Review of a nanobody against a Pseudomonas N-acetyltransferase domain

The binder covers a mixed surface on its target, an N-acetyltransferase domain-containing protein from Pseudomonas (the sequence may be one domain of it). Helix, strand and loop residues all contribute, and greasy patches lie beside charges of both signs. The binder is a nanobody, a single antibody domain that makes contact mostly through three loops, CDR1, CDR2 and CDR3. Structures and outcomes alike are computed, not measured: each variant was judged on its predicted complex and how favorable the interface looked.

Target sequence: MLALHTEQLYFRTMVESDWPLFLRLHSEPQTMQFVFGEIAEEQIRKGFDHRLPAWTPQSEHWLCLVVVDKASEQELGVSGFRILSPGHAEVGTLLLPEFQGKGFGTESRRAIIDYAAAIGLESLESTVTDGNIASCKVLEKCGFVFERRVPHAYQIGDQWFDDLIYQLRLT
Starting binder sequence: QVQLQESGGGLVQAGGSLRLSCVASGRTFDLRRLVWFRQAPGKERKFVAAISRKTTRYAESVKGRFTISRDNAKNTVHLQMNSLKPEDTAVYYCHSEFANGFVDYWGKGTQVTVSS

Computed backbone of the complex, before any changes:
Amino acid sequence: MLALHTEQLYFRTMVESDWPLFLRLHSEPQTMQFVFGEIAEEQIRKGFDHRLPAWTPQSEHWLCLVVVDKASEQELGVSGFRILSPGHAEVGTLLLPEFQGKGFGTESRRAIIDYAAAIGLESLESTVTDGNIASCKVLEKCGFVFERRVPHAYQIGDQWFDDLIYQLRLT
Amino acid sequence: QVQLQESGGGLVQAGGSLRLSCVASGRTFDLRRLVWFRQAPGKERKFVAAISRKTTRYAESVKGRFTISRDNAKNTVHLQMNSLKPEDTAVYYCHSEFANGFVDYWGKGTQVTVSS
Repeated sequence: MLALHTEQLYFRTMVESDWPLFLRLHSEPQTMQFVFGEIAEEQIRKGFDHRLPAWTPQSEHWLCLVVVDKASEQELGVSGFRILSPGHAEVGTLLLPEFQGKGFGTESRRAIIDYAAAIGLESLESTVTDGNIASCKVLEKCGFVFERRVPHAYQIGDQWFDDLIYQLRLT
Repeated sequence: QVQLQESGGGLVQAGGSLRLSCVASGRTFDLRRLVWFRQAPGKERKFVAAISRKTTRYAESVKGRFTISRDNAKNTVHLQMNSLKPEDTAVYYCHSEFANGFVDYWGKGTQVTVSS
């Protein structure tokens, strides 16, 4: 079990009974407004199943941790990272709408950064859709620096969206 | 919206070669990782190879035999499989991940059968 916690939060590995949380996170319009549009439930389920095997630094799937409020025991969302190459990972976080804008994103990101550093990662990357100001602010508060723009990164309906790539060096 | 389609599977004798393709629509590969997984009957799905902006990666069991590459102009990723062995028999899936939502896209898979 990961010994990962902050002042208000603790983190645990995702298990089968977390399917309703994972499904809700991928079905909420407010949460998904900057993530590929609507996603078929079948595809969401495959992604969920892909993250259930035990994670090690050699895994090819996401480390996917459930973010839990210590005081209320409410599950707020998921956070973690995926190894892209030796020493380098991509981080990600999804929070339920009712827990956004309350500092939980920043607090959870800092914990993930600390864990990544503790296991010897050298750098982190995060991708944010252009226009997602709140996510950019969380990244900047955590020390990430804008690196580059990816034009036409993905499409929702007839509209293309750009991605912004942020980097954080740990070493 | 994002769709992945595999092709190029089939029946081949041990020692032979096949070239798999995965065509993507609705996104670019430049900053996204595309991964080949395979699943033999009754087994768990296993990593085969990955290509990302910075690197390629291979499972130890396929190093030196398989090569992953991409054609960004066509949003296509290829898996060249040489020196095939019966243990390479599986359904091969292409898979793309996006960090911001823990979002996965899986293709339908393409069957590869290697006869001894």

Numbering runs sequentially along each chain as shown. In the starting model, binder F102 in CDR3 sat among target W62, C64, V78 and L94, near the aliphatic part of R51. Around it, binder E97 paired with target R82 and binder D104 with target R51. Binder R33 (CDR1) and R57 (CDR2) both reached target E60, while binder R53 (CDR2) met target E125. At the other edge, the backbones of binder G26 and T28 bonded to those of target Q155 and A153. This design was the first running best.

1. The first variant carried G26Y and D30Y in CDR1 and F102Y in CDR3. Together they are predicted to be tolerated, with no real change, so the starting design stayed the running best. Y102 kept its backbone hydrogen bond to target H26 and still packed on G92 and L94, but lost W62, C64 and V78. Y26 gave up the backbone bond to Q155 and packed on F36 instead, and Y30 only grazed V150. Tyrosine keeps phenylalanine's ring but adds a polar group, which may suit the greasy part of this pocket less well.

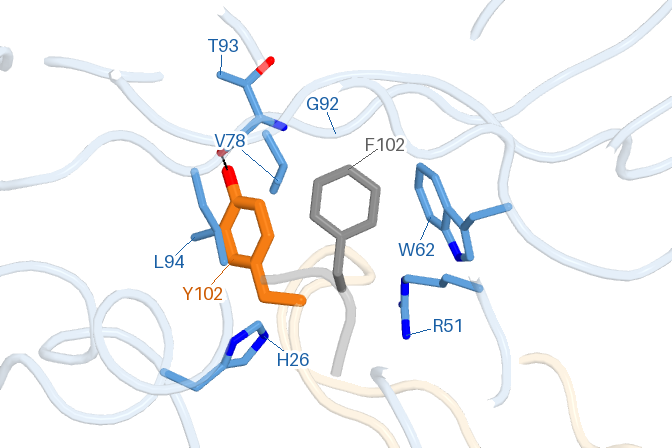
F102Y in close-up, old side chain gray and new one orange, with target residues H26, R51, W62, V78, G92, T93 and L94 in blue. Throughout, dashed lines are the polar contacts of just the one model drawn; a bond that most other predictions lack is treated as absent in the text.

2. Next came T28F in CDR1, R57N in CDR2, and F98M and Y105N in CDR3. This variant is predicted to weaken binding, and none of it was kept. F28 lost the backbone bond to target A153. N57, shorter and uncharged, could no longer form the salt bridge R57 had made with E60. M98 still packed on F36, whereas N105 left F36 for a slight touch on Q43. The lost charge pair is a plausible contributor, but the four mutations cannot be separated.

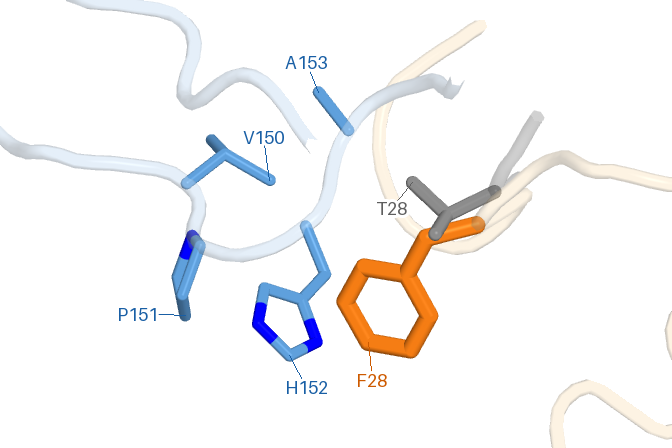
T28F in close-up, with target residues V150, P151, H152 and A153.

3. G26L was tested alone, at the start of CDR1. It ranks level with the running best, which stayed in place. G26 had bonded backbone to backbone with target Q155; L26 lost that bond and found no steady partner of its own. Binder R57 also lost its hydrogen bond to the backbone of I83. Since the ranking held, the bond to Q155 probably contributes little in this model.

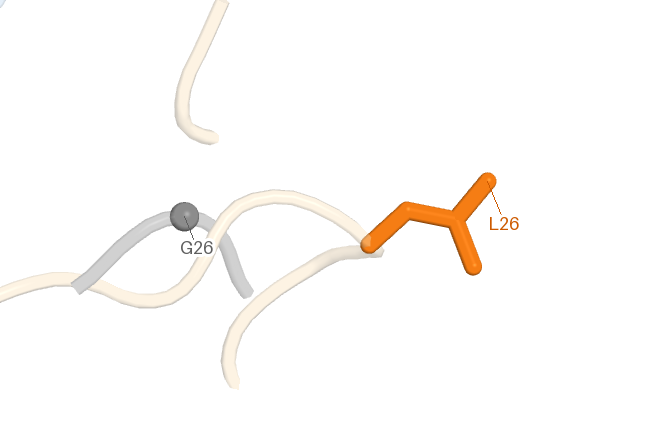
G26L in close-up, the old binder laid onto the new pose; no target residue is close enough to be drawn.

4. This variant combined T28L in CDR1 with E97K, N100G and F102Q in CDR3. The modelled interface deteriorates severely, and the running best was unchanged. The binder could not be placed reliably, so its new contacts cannot be read. Before the change, E97 had paired with target R82 and F102 had filled the greasy pocket by W62 and V78. E97K puts a positive charge where a negative one faced an arginine, and F102Q puts a polar group in that pocket; either could be harmful, but nothing here isolates them.

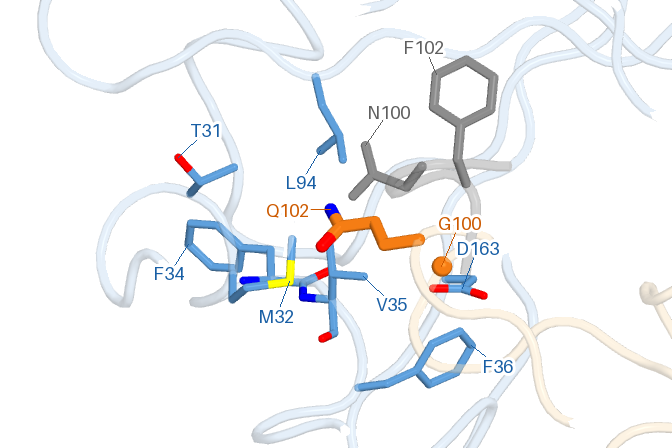
F102Q and N100G in close-up, the variant laid onto the earlier design's pose, with target residues T31, M32, F34, V35, F36, L94 and D163.

5. F98H changed a single CDR3 residue at the rim of the interface. It is predicted to be tolerated, making no clear difference, and was not carried forward. F98 had packed on target F36; H98 did the same and also reached Y154. Elsewhere, binder R53 lost its salt bridge with E125 and T55 its packing on S85. Histidine is also a flat ring, which may be why it could stand in here.

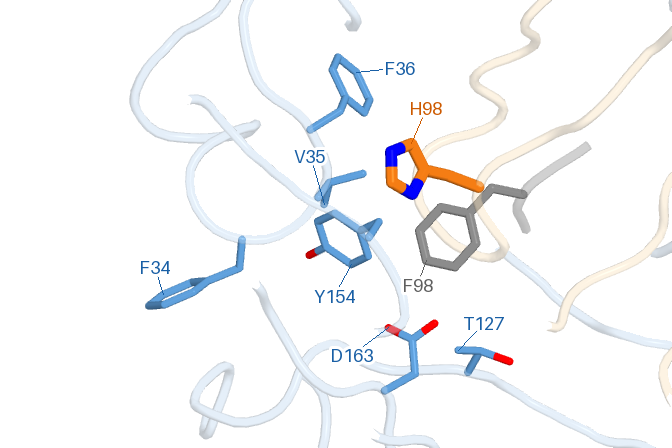
F98H in close-up, with target residues F34, V35, F36, T127, Y154 and D163.

6. R33I replaced a charged CDR1 residue with a greasy one. By the model, the variant is neither more nor less likely to bind, and R33 remained. The arginine had formed a salt bridge with target E60 while lying close to R82, which carries the same charge. I33 gave up both and packed on R82 and L84. A lost attraction offset by a relieved repulsion would fit the even result.

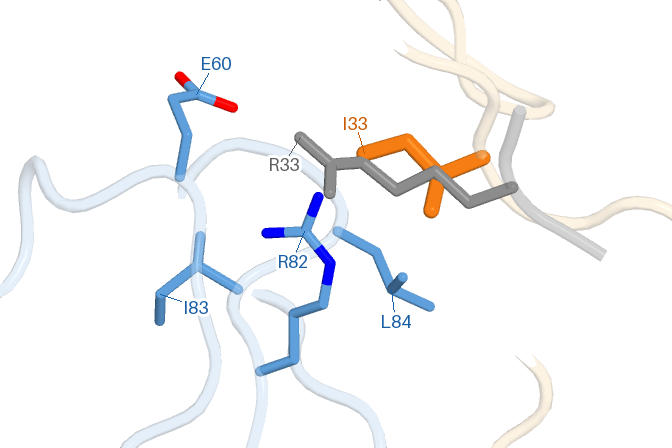
R33I in close-up, with target residues E60, R82, I83 and L84.

7. Three CDR3 mutations were made together: F98L, F102W and Y105V. The modelled interface neither improves nor deteriorates appreciably, so the starting design still led. W102 kept nearly all of F102's surroundings, including W62, C64 and V78, and added a hydrogen bond to the backbone of G92. L98 still packed on F36, while V105 lost that neighbor and brushed Q43. The pocket seems able to accept a larger aromatic ring, though the combination hides any separate effect.

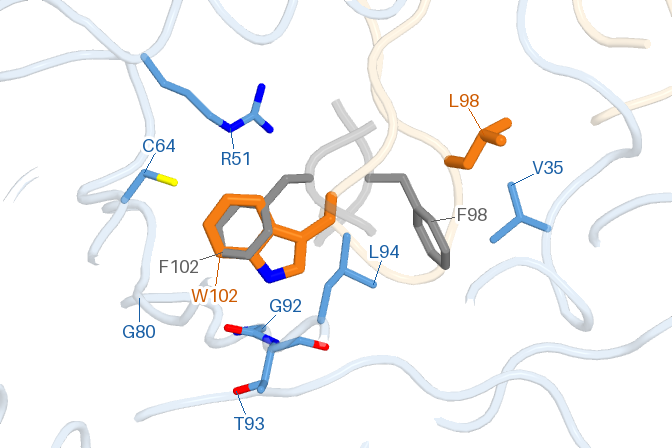
F102W and F98L in close-up, with target residues V35, R51, C64, G80, G92, T93 and L94.

8. T55I altered one CDR2 residue beside a target strand. It ranks about equal to the running best and was left out. T55 had packed on target S85, and I55 did the same, while binder R57 lost its hydrogen bond to the backbone of I83. Isoleucine is greasier than threonine but similar in shape, so it probably had little new surface to offer.

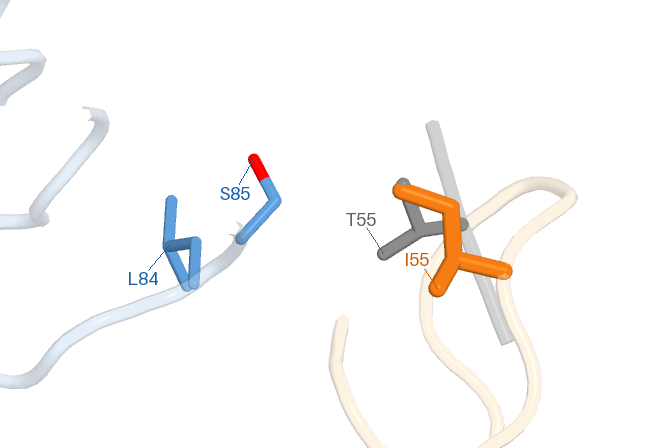
T55I in close-up, with target residues L84 and S85.

9. Here N100L, F102I and D104T were combined in CDR3. The variant is far less likely to bind, by the model, and was dropped. Again the binder had no dependable placement, so only the old contacts can be discussed. N100 had packed on target V35, F102 had filled the pocket by W62, and D104 had paired with R51. Threonine has no charge to keep that last pairing, a possible cause, but the three mutations came together.

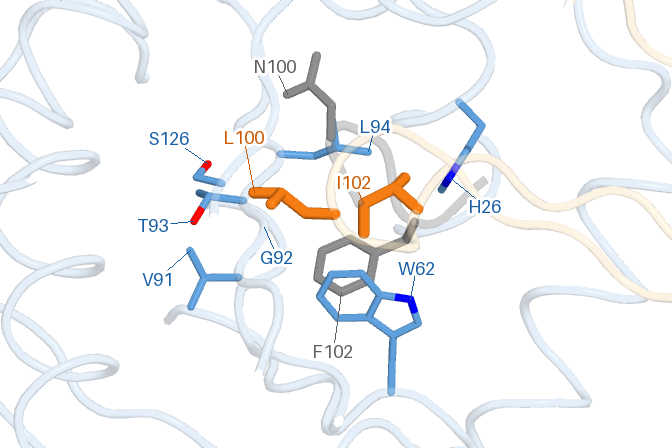
F102I and N100L in close-up, the variant laid onto the earlier design's pose, with target residues H26, W62, V91, G92, T93, L94 and S126.

10. L31I made a small change in CDR1. It is predicted to be tolerated, leaving the ranking where it was and L31 in place. L31 had packed on target R148 and V150, but I31 held neither steadily. Binder E97 also lost its hydrogen bond to W62. The contacts alone do not explain why these losses cost nothing.

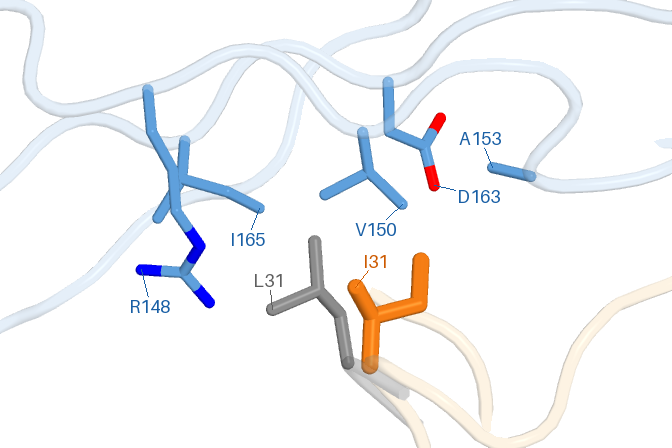
L31I in close-up, with target residues R148, V150, A153, D163 and I165.

11. This variant joined L31D in CDR1, S52F in CDR2, and G101V and F102M in CDR3. It is predicted to strengthen binding, and all four mutations were carried into a new running best. D31 formed a salt bridge with target R148, where leucine had only packed. F52 packed on L84 and H88, V101 on V35 and L94, and M102 stayed among W62, C64 and V78. Opposite charge at R148 and more greasy contact elsewhere are reasonable explanations, but the gain belongs to the set.

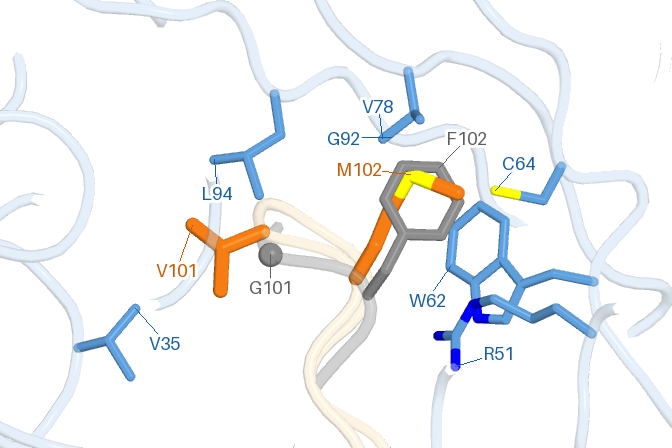
F102M and G101V in close-up, with target residues V35, R51, W62, C64, V78, G92 and L94.

12. R33K swapped one positive CDR1 residue for another. The modelled interface improves, and K33 joined the running best. Both side chains formed a salt bridge with target E60 and packed on L84. Arginine, however, had lain close to the like-charged R82, a clash no longer seen with lysine, which also bonded to the backbone of I83. Keeping the attraction while easing the repulsion probably helped, in line with the even result for isoleucine.

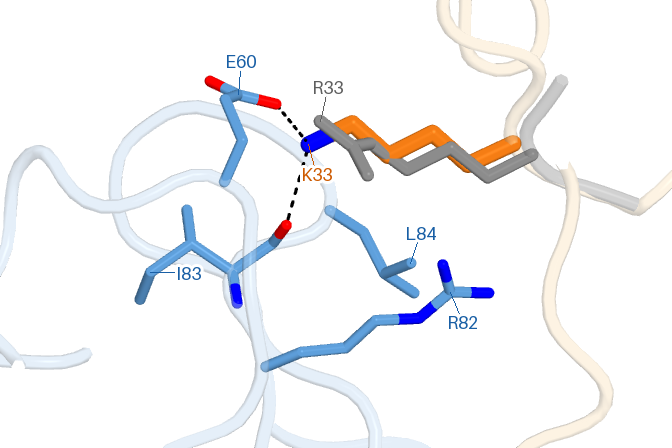
R33K in close-up, with target residues E60, R82, I83 and L84.

13. K33R, which restored the earlier arginine, came with R53F in CDR2 and N100S in CDR3. The variant ranks worse, so K33, R53 and N100 were retained. R33 again lay near target R82, and F53 lost the salt bridge with E125, only skimming R148. S100 still packed on T127. The previous comparison suggests that K33R accounts for part of the loss; the shares of the other two are unknown.

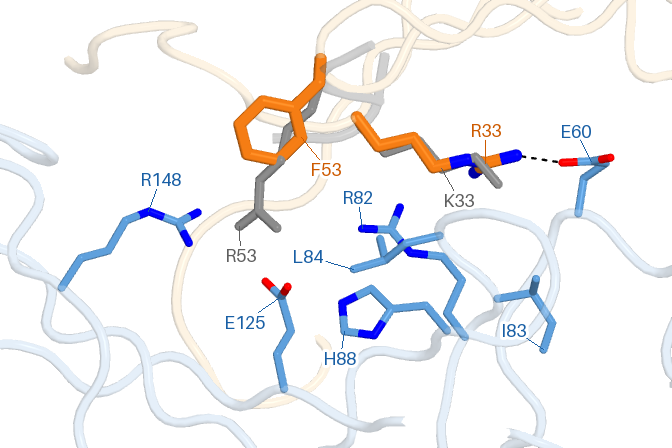
K33R and R53F in close-up, with target residues E60, R82, I83, L84, H88, E125 and R148.

14. F52R put a positive charge in place of a CDR2 aromatic ring. Alone, it is predicted to be severely damaging, and F52 stayed. R52 still packed on target L84 and gained a salt bridge with E125, but neighboring R53 lost its own bridge to that residue. Exchanging one charge pair for another while giving up a greasy ring may be a poor trade, though the size of the drop is not fully explained by these contacts.

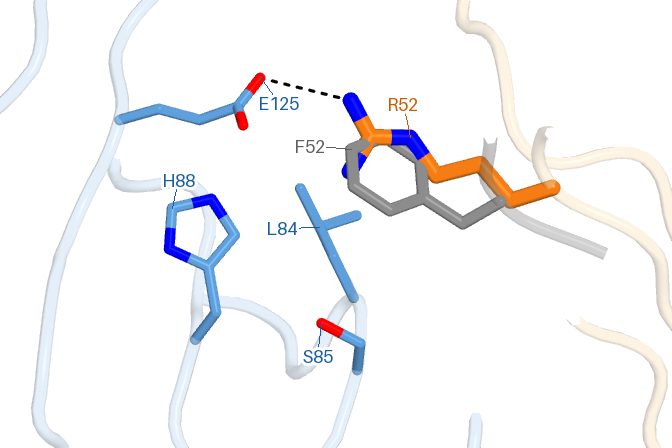
F52R in close-up, with target residues L84, S85, H88 and E125.

15. Y105L removed an aromatic ring at the end of CDR3. It ranks alongside the running best, which did not change. Y105 had made only light contact with target F36 and Q43, and L105 kept just the touch on Q43. With so little contact to lose, a neutral result is unsurprising.

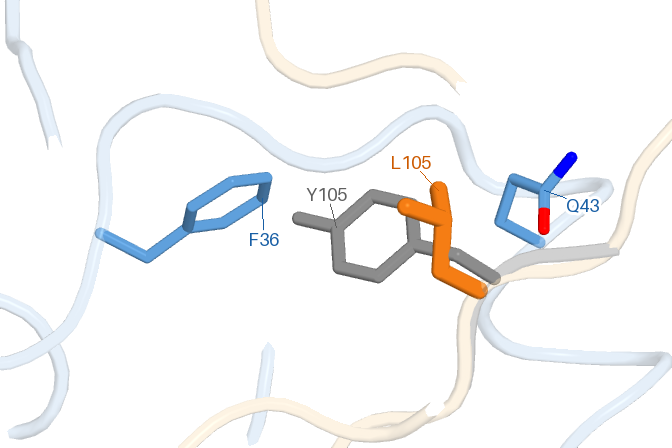
Y105L in close-up, with target residues F36 and Q43.

16. T55Y in CDR2 was combined with F98D and A99G in CDR3. The set is predicted to be advantageous, and all three mutations entered the running best. Y55 packed on target P86 as well as S85, reaching farther than threonine had. D98 lost the packing on F36, and G99 touched W62 and E90 more lightly than alanine. The larger aromatic contact at position 55 is a plausible source of the gain, but no variant isolates it.

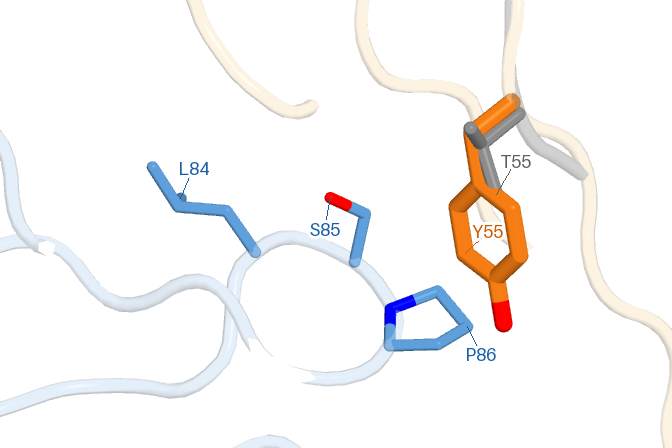
T55Y in close-up, with target residues L84, S85 and P86.

17. T28N changed one polar CDR1 residue for another. It is predicted to be tolerated, with no meaningful gain or loss, so T28 was kept. N28 preserved the backbone bond to target A153 and also packed on that residue, while binder N100 lost its packing on T127. Asparagine, small and polar like threonine, apparently fits the same spot.

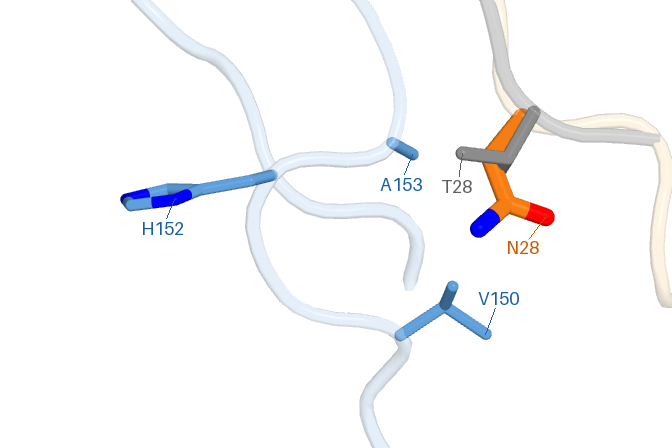
T28N in close-up, with target residues V150, H152 and A153.

The overall best was variant 16, which carries L31D, R33K, S52F, T55Y, F98D, A99G, G101V and F102M. It ranks far better than the starting design, and its predicted interface is confident.

Final binder sequence: QVQLQESGGGLVQAGGSLRLSCVASGRTFDDRKLVWFRQAPGKERKFVAAIFRKYTRYAESVKGRFTISRDNAKNTVHLQMNSLKPEDTAVYYCHSEDGNVMVDYWGKGTQVTVSS

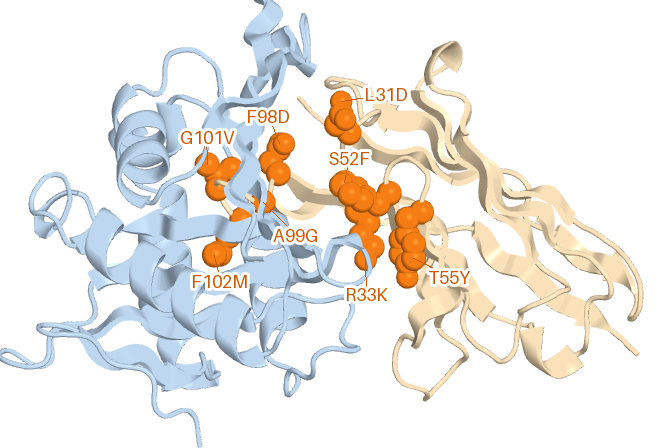
The whole final complex, target pale blue and binder pale orange, with the side chains that differ from the start shown as orange spheres.

What this target wants, so far as the predictions show, is a greasy center ringed by well-matched charges. At the center, binder position 102 favors a sizeable greasy side chain by target W62, V78 and G92. Methionine was part of an improved set, and tyrosine and tryptophan were tolerated in theirs; glutamine and isoleucine appeared only in sets that failed badly, so they are risky rather than proven harmful. Valine at 101 adds greasy contact with M32, V35 and L94.

Along the target strand, position 52 favors an aromatic ring on L84 and H88. Arginine there is the clearest single mutation to avoid. Tyrosine at 55 extends the contact to P86, although its benefit was never separated from its companions.

Among the charges, position 33 is best supported: lysine serves E60 better than arginine, which lies too near R82. Aspartate at 31 suits R148. It is prudent to keep E97 facing R51 and R82, D104 facing R51, R53 facing E125 and R57 facing E60, since changes to them occurred only in variants that ranked worse, though always with other mutations.

Positions 26, 98 and 105 look permissive, and 28 accepted asparagine, so they offer room for other needs. The predictions favor spending effort on the center, the strand and the charge pairs, and testing the grouped mutations one at a time.